# Nanobody changes against a DUF3887 domain-containing protein

Target, a DUF3887 domain-containing protein: MSFSTVDFKVFEKKLASAVDSAGSLDEIEAWLRAQQGVKSVQLTDYLMKSNPPQREFIVEFKMQNGSTVKKIVNIFDLGNRQFEFHELRDE

Starting nanobody, numbered sequentially along the chain: EVQLVESGGGLVQTGDSLRLSCAASGSTISDSSMAWFRQAPGKQRELVARVNKDGTAGYADFAKVRFTISRDTAKQTVYLQMSSLRPEDTAVYYCAVFSENRLYWGQGTQVTVSS

Predicted starting complex, target first:
Amino acid sequence: MSFSTVDFKVFEKKLASAVDSAGSLDEIEAWLRAQQGVKSVQLTDYLMKSNPPQREFIVEFKMQNGSTVKKIVNIFDLGNRQFEFHELRDE
Amino acid sequence: EVQLVESGGGLVQTGDSLRLSCAASGSTISDSSMAWFRQAPGKQRELVARVNKDGTAGYADFAKVRFTISRDTAKQTVYLQMSSLRPEDTAVYYCAVFSENRLYWGQGTQVTVSS
């Protein structure tokens, strides 16, 4: 299955819910890899110094037109194995 | 836009209980996760407790037994019930709301626990 622009809004809501209940970054990564239309997932070693700090996944999507799009997923790391979704953004 | 106002802080004795409140205005918080953080002098702000939109709560290890987070959706308010307070709990306590791509903070309320 491939993505359209409207699909990213739906994906974002599902992602936020998955992050909300996750107990590790590995669980978030596994959830991302399991979604139809996701070609690859990479948790980077970048730590954004915000409050709370953020972690970053690079995610590749297969689009309906056959192209591939890379997006960034930013996750707040709250500590104590708890996370909140921040955003899905370009670049 | 969400505005958050904490209240209920103060000076208490070791062993006392205290209930913090965080009132939200502007936007509805029913679809948001809400949390309490604290920051003691010279330390980083740390999670105390978090409640999801479905009411599921998560706690820092130090808070699991002694603190309870709850929400009253009708009043757009989140609470932190603290019991068996210790001097180590002295900090500014901050309310936070995670609302669709935004993080909102309250101004903080001081809790001071004397021996």

All structures here were computed, and every verdict on binding came from assessing those modelled interfaces, not from measurement.

## CDR2 and target Asp20

The first mutant was p.Asn52Val, in CDR2, where Asn52 hydrogen-bonded to target Asp20 and packed against it. Predicted affinity improved over the starting design, and this became the reference, the best design so far. Val52 kept the packing without the hydrogen bond, while binder Arg50 gained contact with target Leu78 and binder Lys64 came near the like-charged target Arg81. Snug packing may have mattered more here than an exposed hydrogen bond, which competes with water.

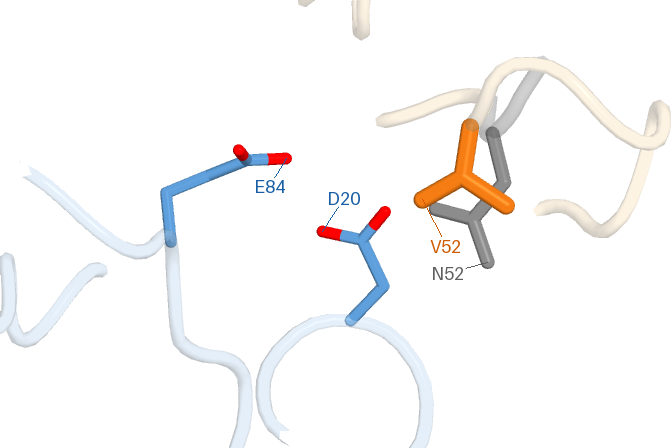
The p.Asn52Val site with target Asp20 and Glu84, showing the old side chain in gray, the new one in orange and target residues in blue. In every panel, a dashed line is a polar contact in that particular model; the discussion ignores those that don't recur across predictions.

Next came p.Arg50Ser. Arg50 formed salt bridges with target Asp20 and Glu84, hydrogen-bonded to Gln82 and the backbones of Asp20 and Phe83, and rested on Leu78. Predicted affinity fell steeply, and the reference stayed. No reliable binding pose emerged, probably because a short, neutral serine could not bridge the two acids.

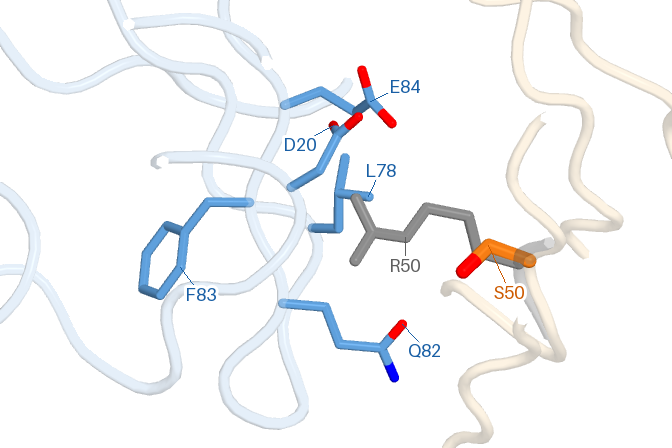
The p.Arg50Ser change overlaid on the reference pose, with target Asp20, Leu78, Gln82, Phe83 and Glu84.

The p.Thr56Arg mutant altered a CDR2 residue with no consistent target contact. On its own, it appeared binding-neutral in the model and was not kept. Arg56 reached target Ser21 with a hydrogen bond, and binder Lys64 was no longer near target Arg81, but neither shift brought a detectable benefit.

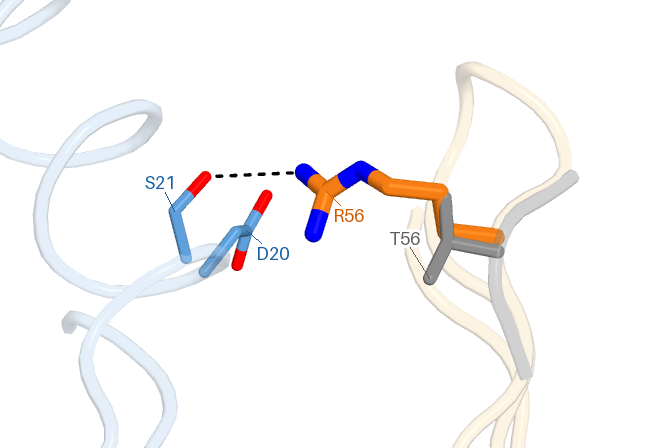
The p.Thr56Arg site with target Asp20 and Ser21.

## CDR3 and the neighbouring loops

In CDR3, p.Leu103Ile replaced a leucine that packed on target Pro52 and Phe76. This binder was predicted to match the reference, so leucine stayed. Isoleucine made the same contacts, suggesting that this nonpolar patch accepted either shape.

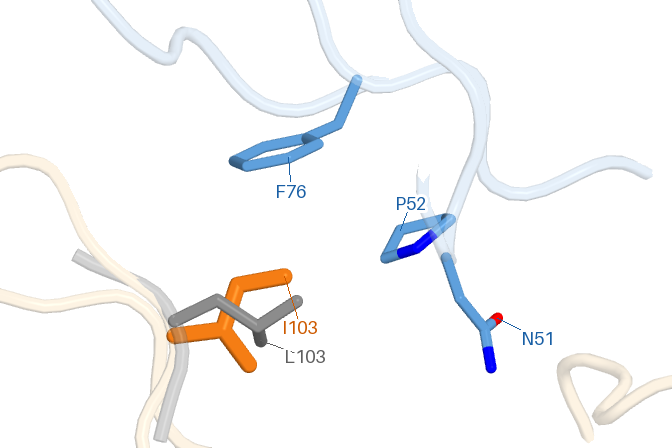
The p.Leu103Ile site with target Asn51, Pro52 and Phe76.

The next mutant was p.Lys53Pro + p.Glu100Arg + p.Asn101Ala. Lys53 in CDR2 and Glu100 in CDR3 had no stable partners, and Asn101 only grazed target Glu12, Phe85 and His86. Against the reference, the prediction came out better, and all three changes were carried forward.

Pro53 brushed target Asp20, Ala101 brushed target His86 and Glu87, and Arg100 found no lasting contact. Binder Leu103 lost its packing on target Pro52. These contacts did not explain the gain. Proline may have stiffened CDR2, or losing a negative charge may have helped near an acidic surface, but neither change was isolated.

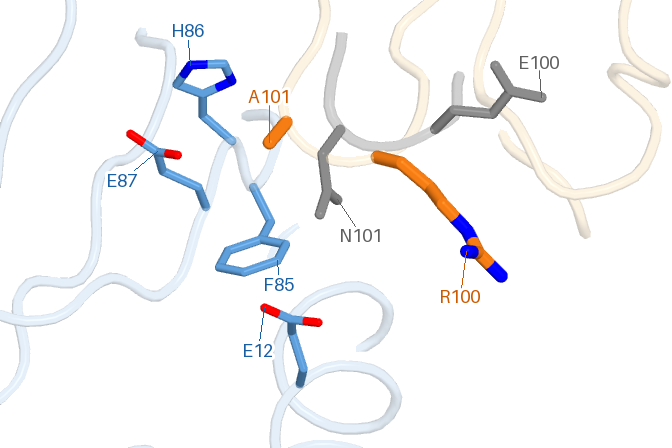
The p.Asn101Ala and p.Glu100Arg sites with target Glu12, Phe85, His86 and Glu87.

In CDR1, p.Ile29Val shortened a residue that had no regular contact with the target. The computed outcome was flat for binding, and the change was dropped. Valine also stayed clear of the interface, which probably explained the indifference.

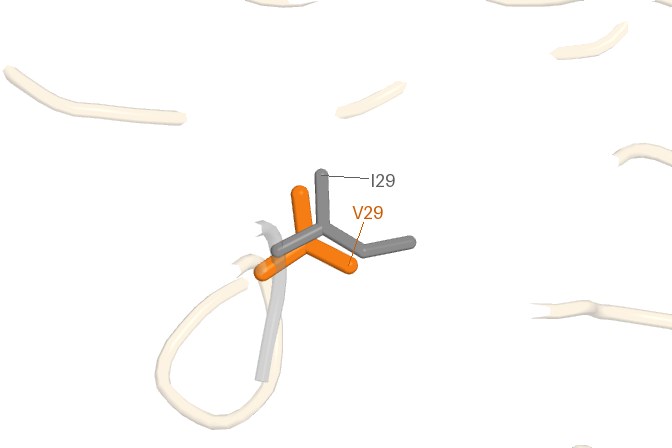
The p.Ile29Val site, with no target residue close enough to draw.

Then came p.Gly58Leu + p.Ser99Gly + p.Ala101Gly + p.Arg102Ser. Gly58 in CDR2 lightly touched target Gln82. In CDR3, Ser99 had no firm partner, Ala101 skimmed target His86 and Glu87, and Arg102 skimmed His86. Predicted affinity improved, making this the new reference.

The backbone of Gly101 now hydrogen-bonded to target His86, including a main-chain-to-main-chain bond. Gly99 and Ser102 made marginal contact with that histidine, as did Leu58 with target Asp20 and Gln82. Packing was lost between binder Arg45 and target Asn51, and between binder Arg50 and target Glu84. Glycine's flexibility plausibly let CDR3 settle against the target strand, though the credit belonged to the four changes together.

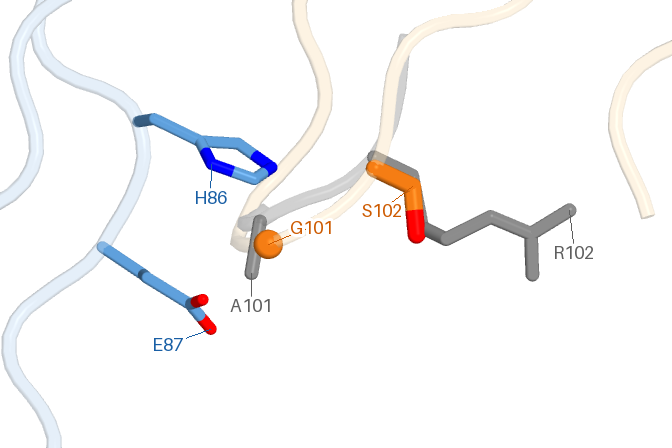
The p.Ala101Gly and p.Arg102Ser sites with target His86 and Glu87.

## The target's acidic pair and the Phe76 patch

The p.Arg50Lys mutant changed the residue linking target Asp20, Leu78, Gln82, Phe83 and Glu84. Its predicted affinity went down, and arginine stayed. Lysine preserved both salt bridges, the Leu78 packing and the bond to the Phe83 backbone, and binder Leu58 gained packing on target Gln82. However, the hydrogen bonds to Gln82 and the Asp20 backbone disappeared. Charge alone seemed insufficient: arginine's broad guanidinium group can donate hydrogen bonds to more partners at once.

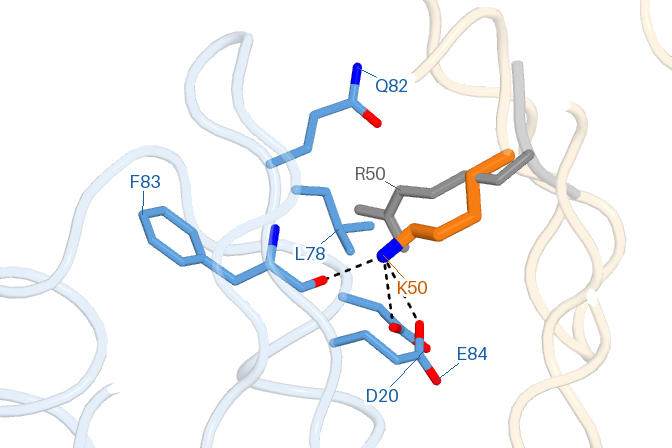
The p.Arg50Lys site with target Asp20, Leu78, Gln82, Phe83 and Glu84.

Next was p.Leu58Gln + p.Phe98Arg + p.Gly101Thr. Leu58 grazed target Asp20 and Gln82, Phe98 in CDR3 lay against target Phe76, Leu78 and Glu84, and Gly101 bonded to target His86. Taken together, the changes appeared to disfavor binding strongly in the model, and none was kept. The complex could not be placed with confidence. Putting a charge on a largely nonpolar patch could have been costly, as could restricting the backbone at 101, but the effects were inseparable.

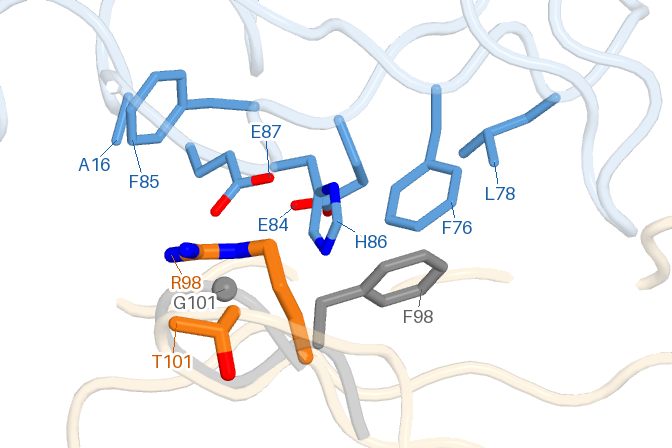
The p.Phe98Arg and p.Gly101Thr changes overlaid on the reference pose, with target residues including Phe76, Leu78, Glu84 and His86.

In p.Ser33Asn + p.Arg50Lys + p.Ser102His, the original Ser33 in CDR1 hydrogen-bonded to target Glu84, Arg50 held its network around the two acids, and Ser102 brushed target His86. This binder was predicted to underperform the reference by a wide margin and was set aside.

Asn33 bonded to target Asp20 and Glu84 and packed on the latter, Lys50 lacked the same two bonds as before, and His102 remained peripheral. The drop exceeded that for lysine alone, so the other changes apparently added a cost. Asn33 may have crowded the acids, although its contacts showed no obvious fault.

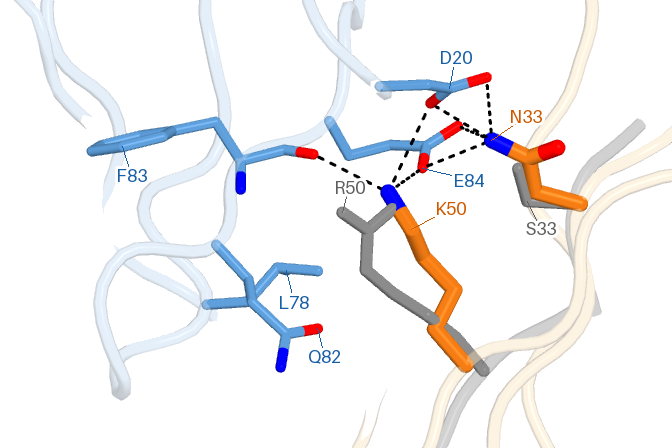
The p.Arg50Lys and p.Ser33Asn sites with target Asp20, Leu78, Gln82, Phe83 and Glu84.

The following mutant was p.Arg50Tyr + p.Leu58Asn + p.Phe98Trp + p.Ser102Gly. Arg50 paired with the target's acids and Phe98 covered its Phe76 and Leu78, whereas Leu58 and Ser102 made only glancing contacts. Compared with the reference, the prediction was far worse, and nothing was adopted. There was no dependable pose to inspect. Tyrosine could not supply the salt bridges, which may have been reason enough, so this said little about tryptophan at 98.

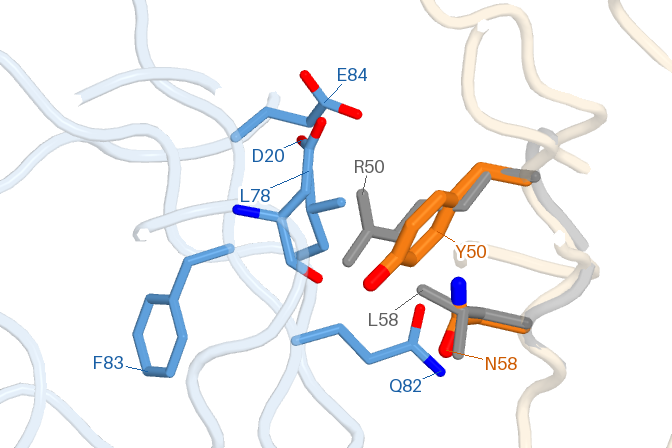
The p.Arg50Tyr and p.Leu58Asn changes overlaid on the reference pose, with target Asp20, Leu78, Gln82, Phe83 and Glu84.

With p.Leu58Met + p.Arg100Leu + p.Leu103Arg, the outgoing Leu58 skimmed target Asp20 and Gln82, Arg100 sat near the like-charged target Lys13, and Leu103 packed on target Phe76. The computed outcome was negative for binding, so the reference held.

Met58 touched the target only lightly, and Leu100 had no steady partner. Arg103 packed on target Asn51, Pro52 and Phe76 and bonded to the Asn51 backbone. Binder Trp105 also engaged target Asn51, while binder Phe98 gained the contact with target Pro52 that framework Phe37 lost. The added contacts did not account for the decline; one possibility was the cost of partly burying Arg103 without an acidic partner.

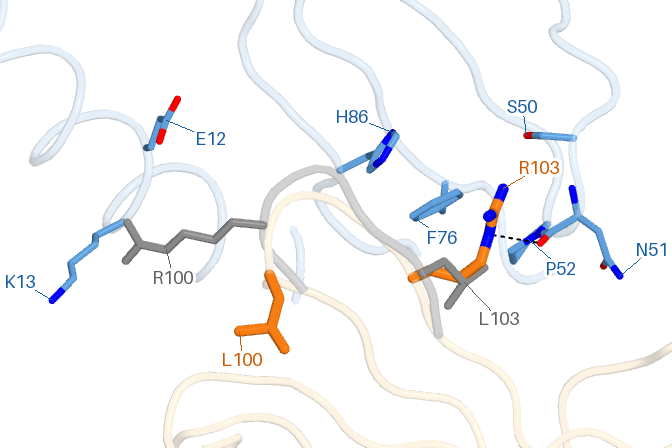
The p.Leu103Arg and p.Arg100Leu sites with target residues including Lys13, Asn51, Pro52 and Phe76.

## Around target Gln82 and His86

The p.Ser102Gln mutant lengthened a CDR3 residue at the fringe of target His86. Predicted affinity was essentially retained, and serine stayed. Glutamine likewise only grazed the histidine, suggesting little role for this side chain, although binder Arg50 regained packing on target Glu84.

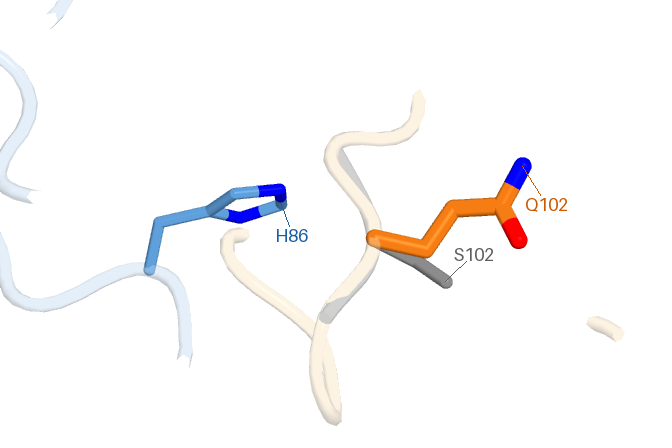
The p.Ser102Gln site with target His86.

Then came p.Arg50Tyr + p.Pro53Ile + p.Phe98Arg. Arg50 bridged target Asp20 and Glu84, Pro53 brushed Asp20, and Phe98 packed on target Phe76, Leu78 and Glu84. Predicted affinity dropped sharply, leaving the reference in place. No convincing pose was found. Removing both the salt bridges and the aromatic packing probably overwhelmed any effect at 53.

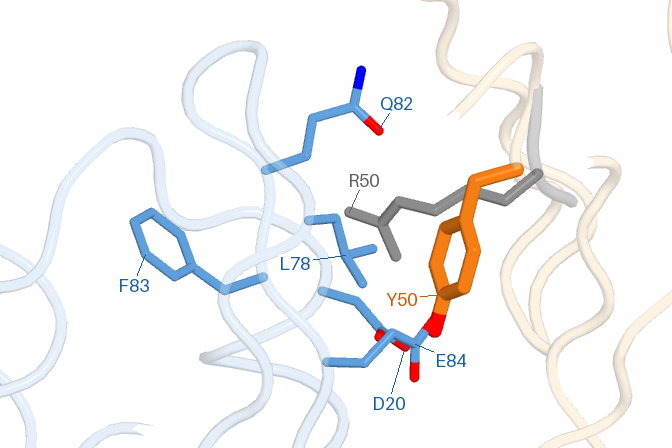
The p.Arg50Tyr change overlaid on the reference pose, with target Asp20, Leu78, Gln82, Phe83 and Glu84.

In CDR2, p.Tyr59Leu replaced a residue whose backbone hydrogen-bonded to target Gln82. By itself, the change was predicted to be binding-neutral and was not taken up. Leucine kept the bond, as expected for an interaction made by the main chain.

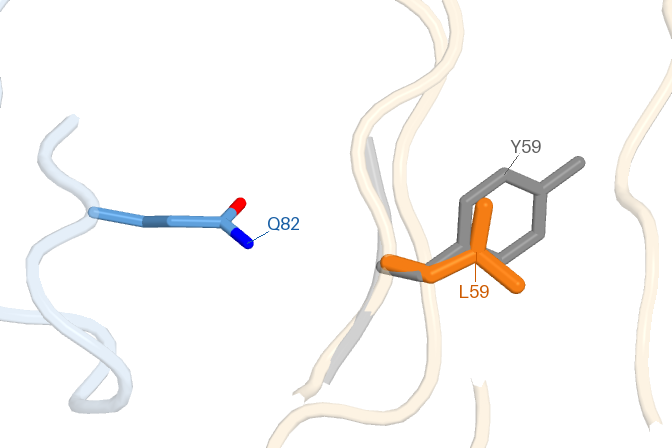
The p.Tyr59Leu site with target Gln82.

Another mutant combined p.Arg50Ser + p.Leu58Ile + p.Arg100Tyr + p.Ser102Lys. Arg50 engaged the target's acidic pair, Leu58 and Ser102 lay at the margins, and Arg100 was near target Lys13. This binder was predicted to fall far short of the reference and was discarded. It had no trustworthy pose, just as with serine at 50 alone, and the other changes evidently did not compensate.

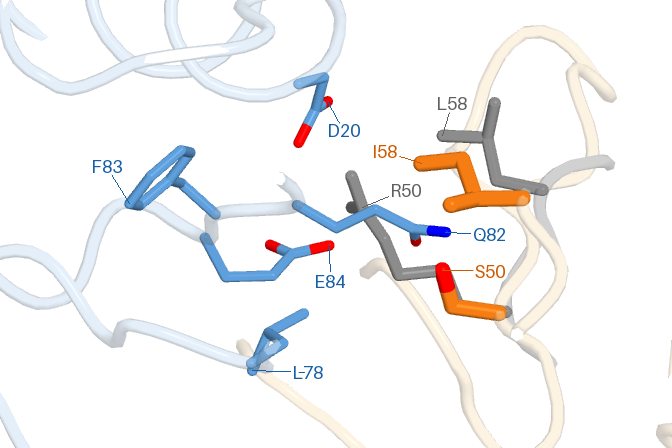
The p.Arg50Ser and p.Leu58Ile changes overlaid on the reference pose, with target Asp20, Leu78, Gln82, Phe83 and Glu84.

The p.Ser102Tyr mutant put a ring where serine had just reached target His86. Against the reference, the prediction was about equivalent, so serine remained. Tyr102 made similarly slight contact. Binder Arg50, Phe98 and Arg100 gained packing on target Glu84, Pro52 and Lys13, respectively, without a clear benefit. Position 102 again seemed permissive.

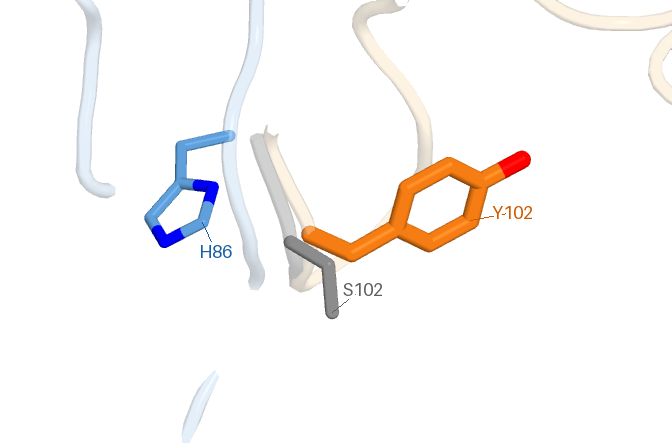
The p.Ser102Tyr site with target His86.

## What this target wants from a binder

The best design carried p.Asn52Val + p.Lys53Pro + p.Gly58Leu + p.Ser99Gly + p.Glu100Arg + p.Asn101Gly + p.Arg102Ser. It was predicted to bind far better than the start, with a confidently modelled interface.

Final sequence: EVQLVESGGGLVQTGDSLRLSCAASGSTISDSSMAWFRQAPGKQRELVARVVPDGTALYADFAKVRFTISRDTAKQTVYLQMSSLRPEDTAVYYCAVFGRGSLYWGQGTQVTVSS

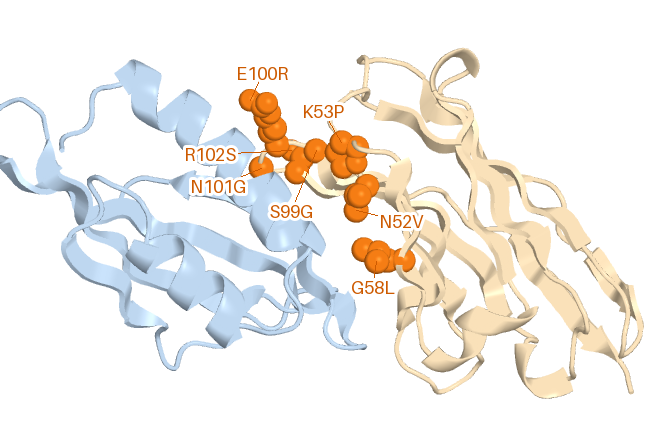
The whole final complex, with the target in pale blue, the binder in pale orange and side chains that differ from the start as orange spheres.

Above all, the predictions favored arginine at binder position 50, bridging target Asp20 and Glu84 while hydrogen-bonding to their surroundings. Nearby, they favored valine over asparagine at 52, and retained a small Ser33 bonded to target Glu84.

The favored CDR3 placed Phe98 on target Phe76 and Leu78, leucine or isoleucine at 103 on Phe76, and Gly101 with its backbone against target His86. The evidence at 98 and 101 came only from combined changes. Framework Phe37 packed on target Pro52 and Leu47 on target Leu78 and Gln82, while the backbones of binder residues 59 and 61 bonded to target Gln82 and Asn80. Binder positions 29, 56, 59 and 102 tolerated the single changes tried.

The predictions argued against replacing Arg50, even with lysine, and more tentatively against arginine at 98 or 103, beside the target's nonpolar patch. They also cautioned against judging a design by added contacts, since several mutants gained them with no rise in predicted affinity.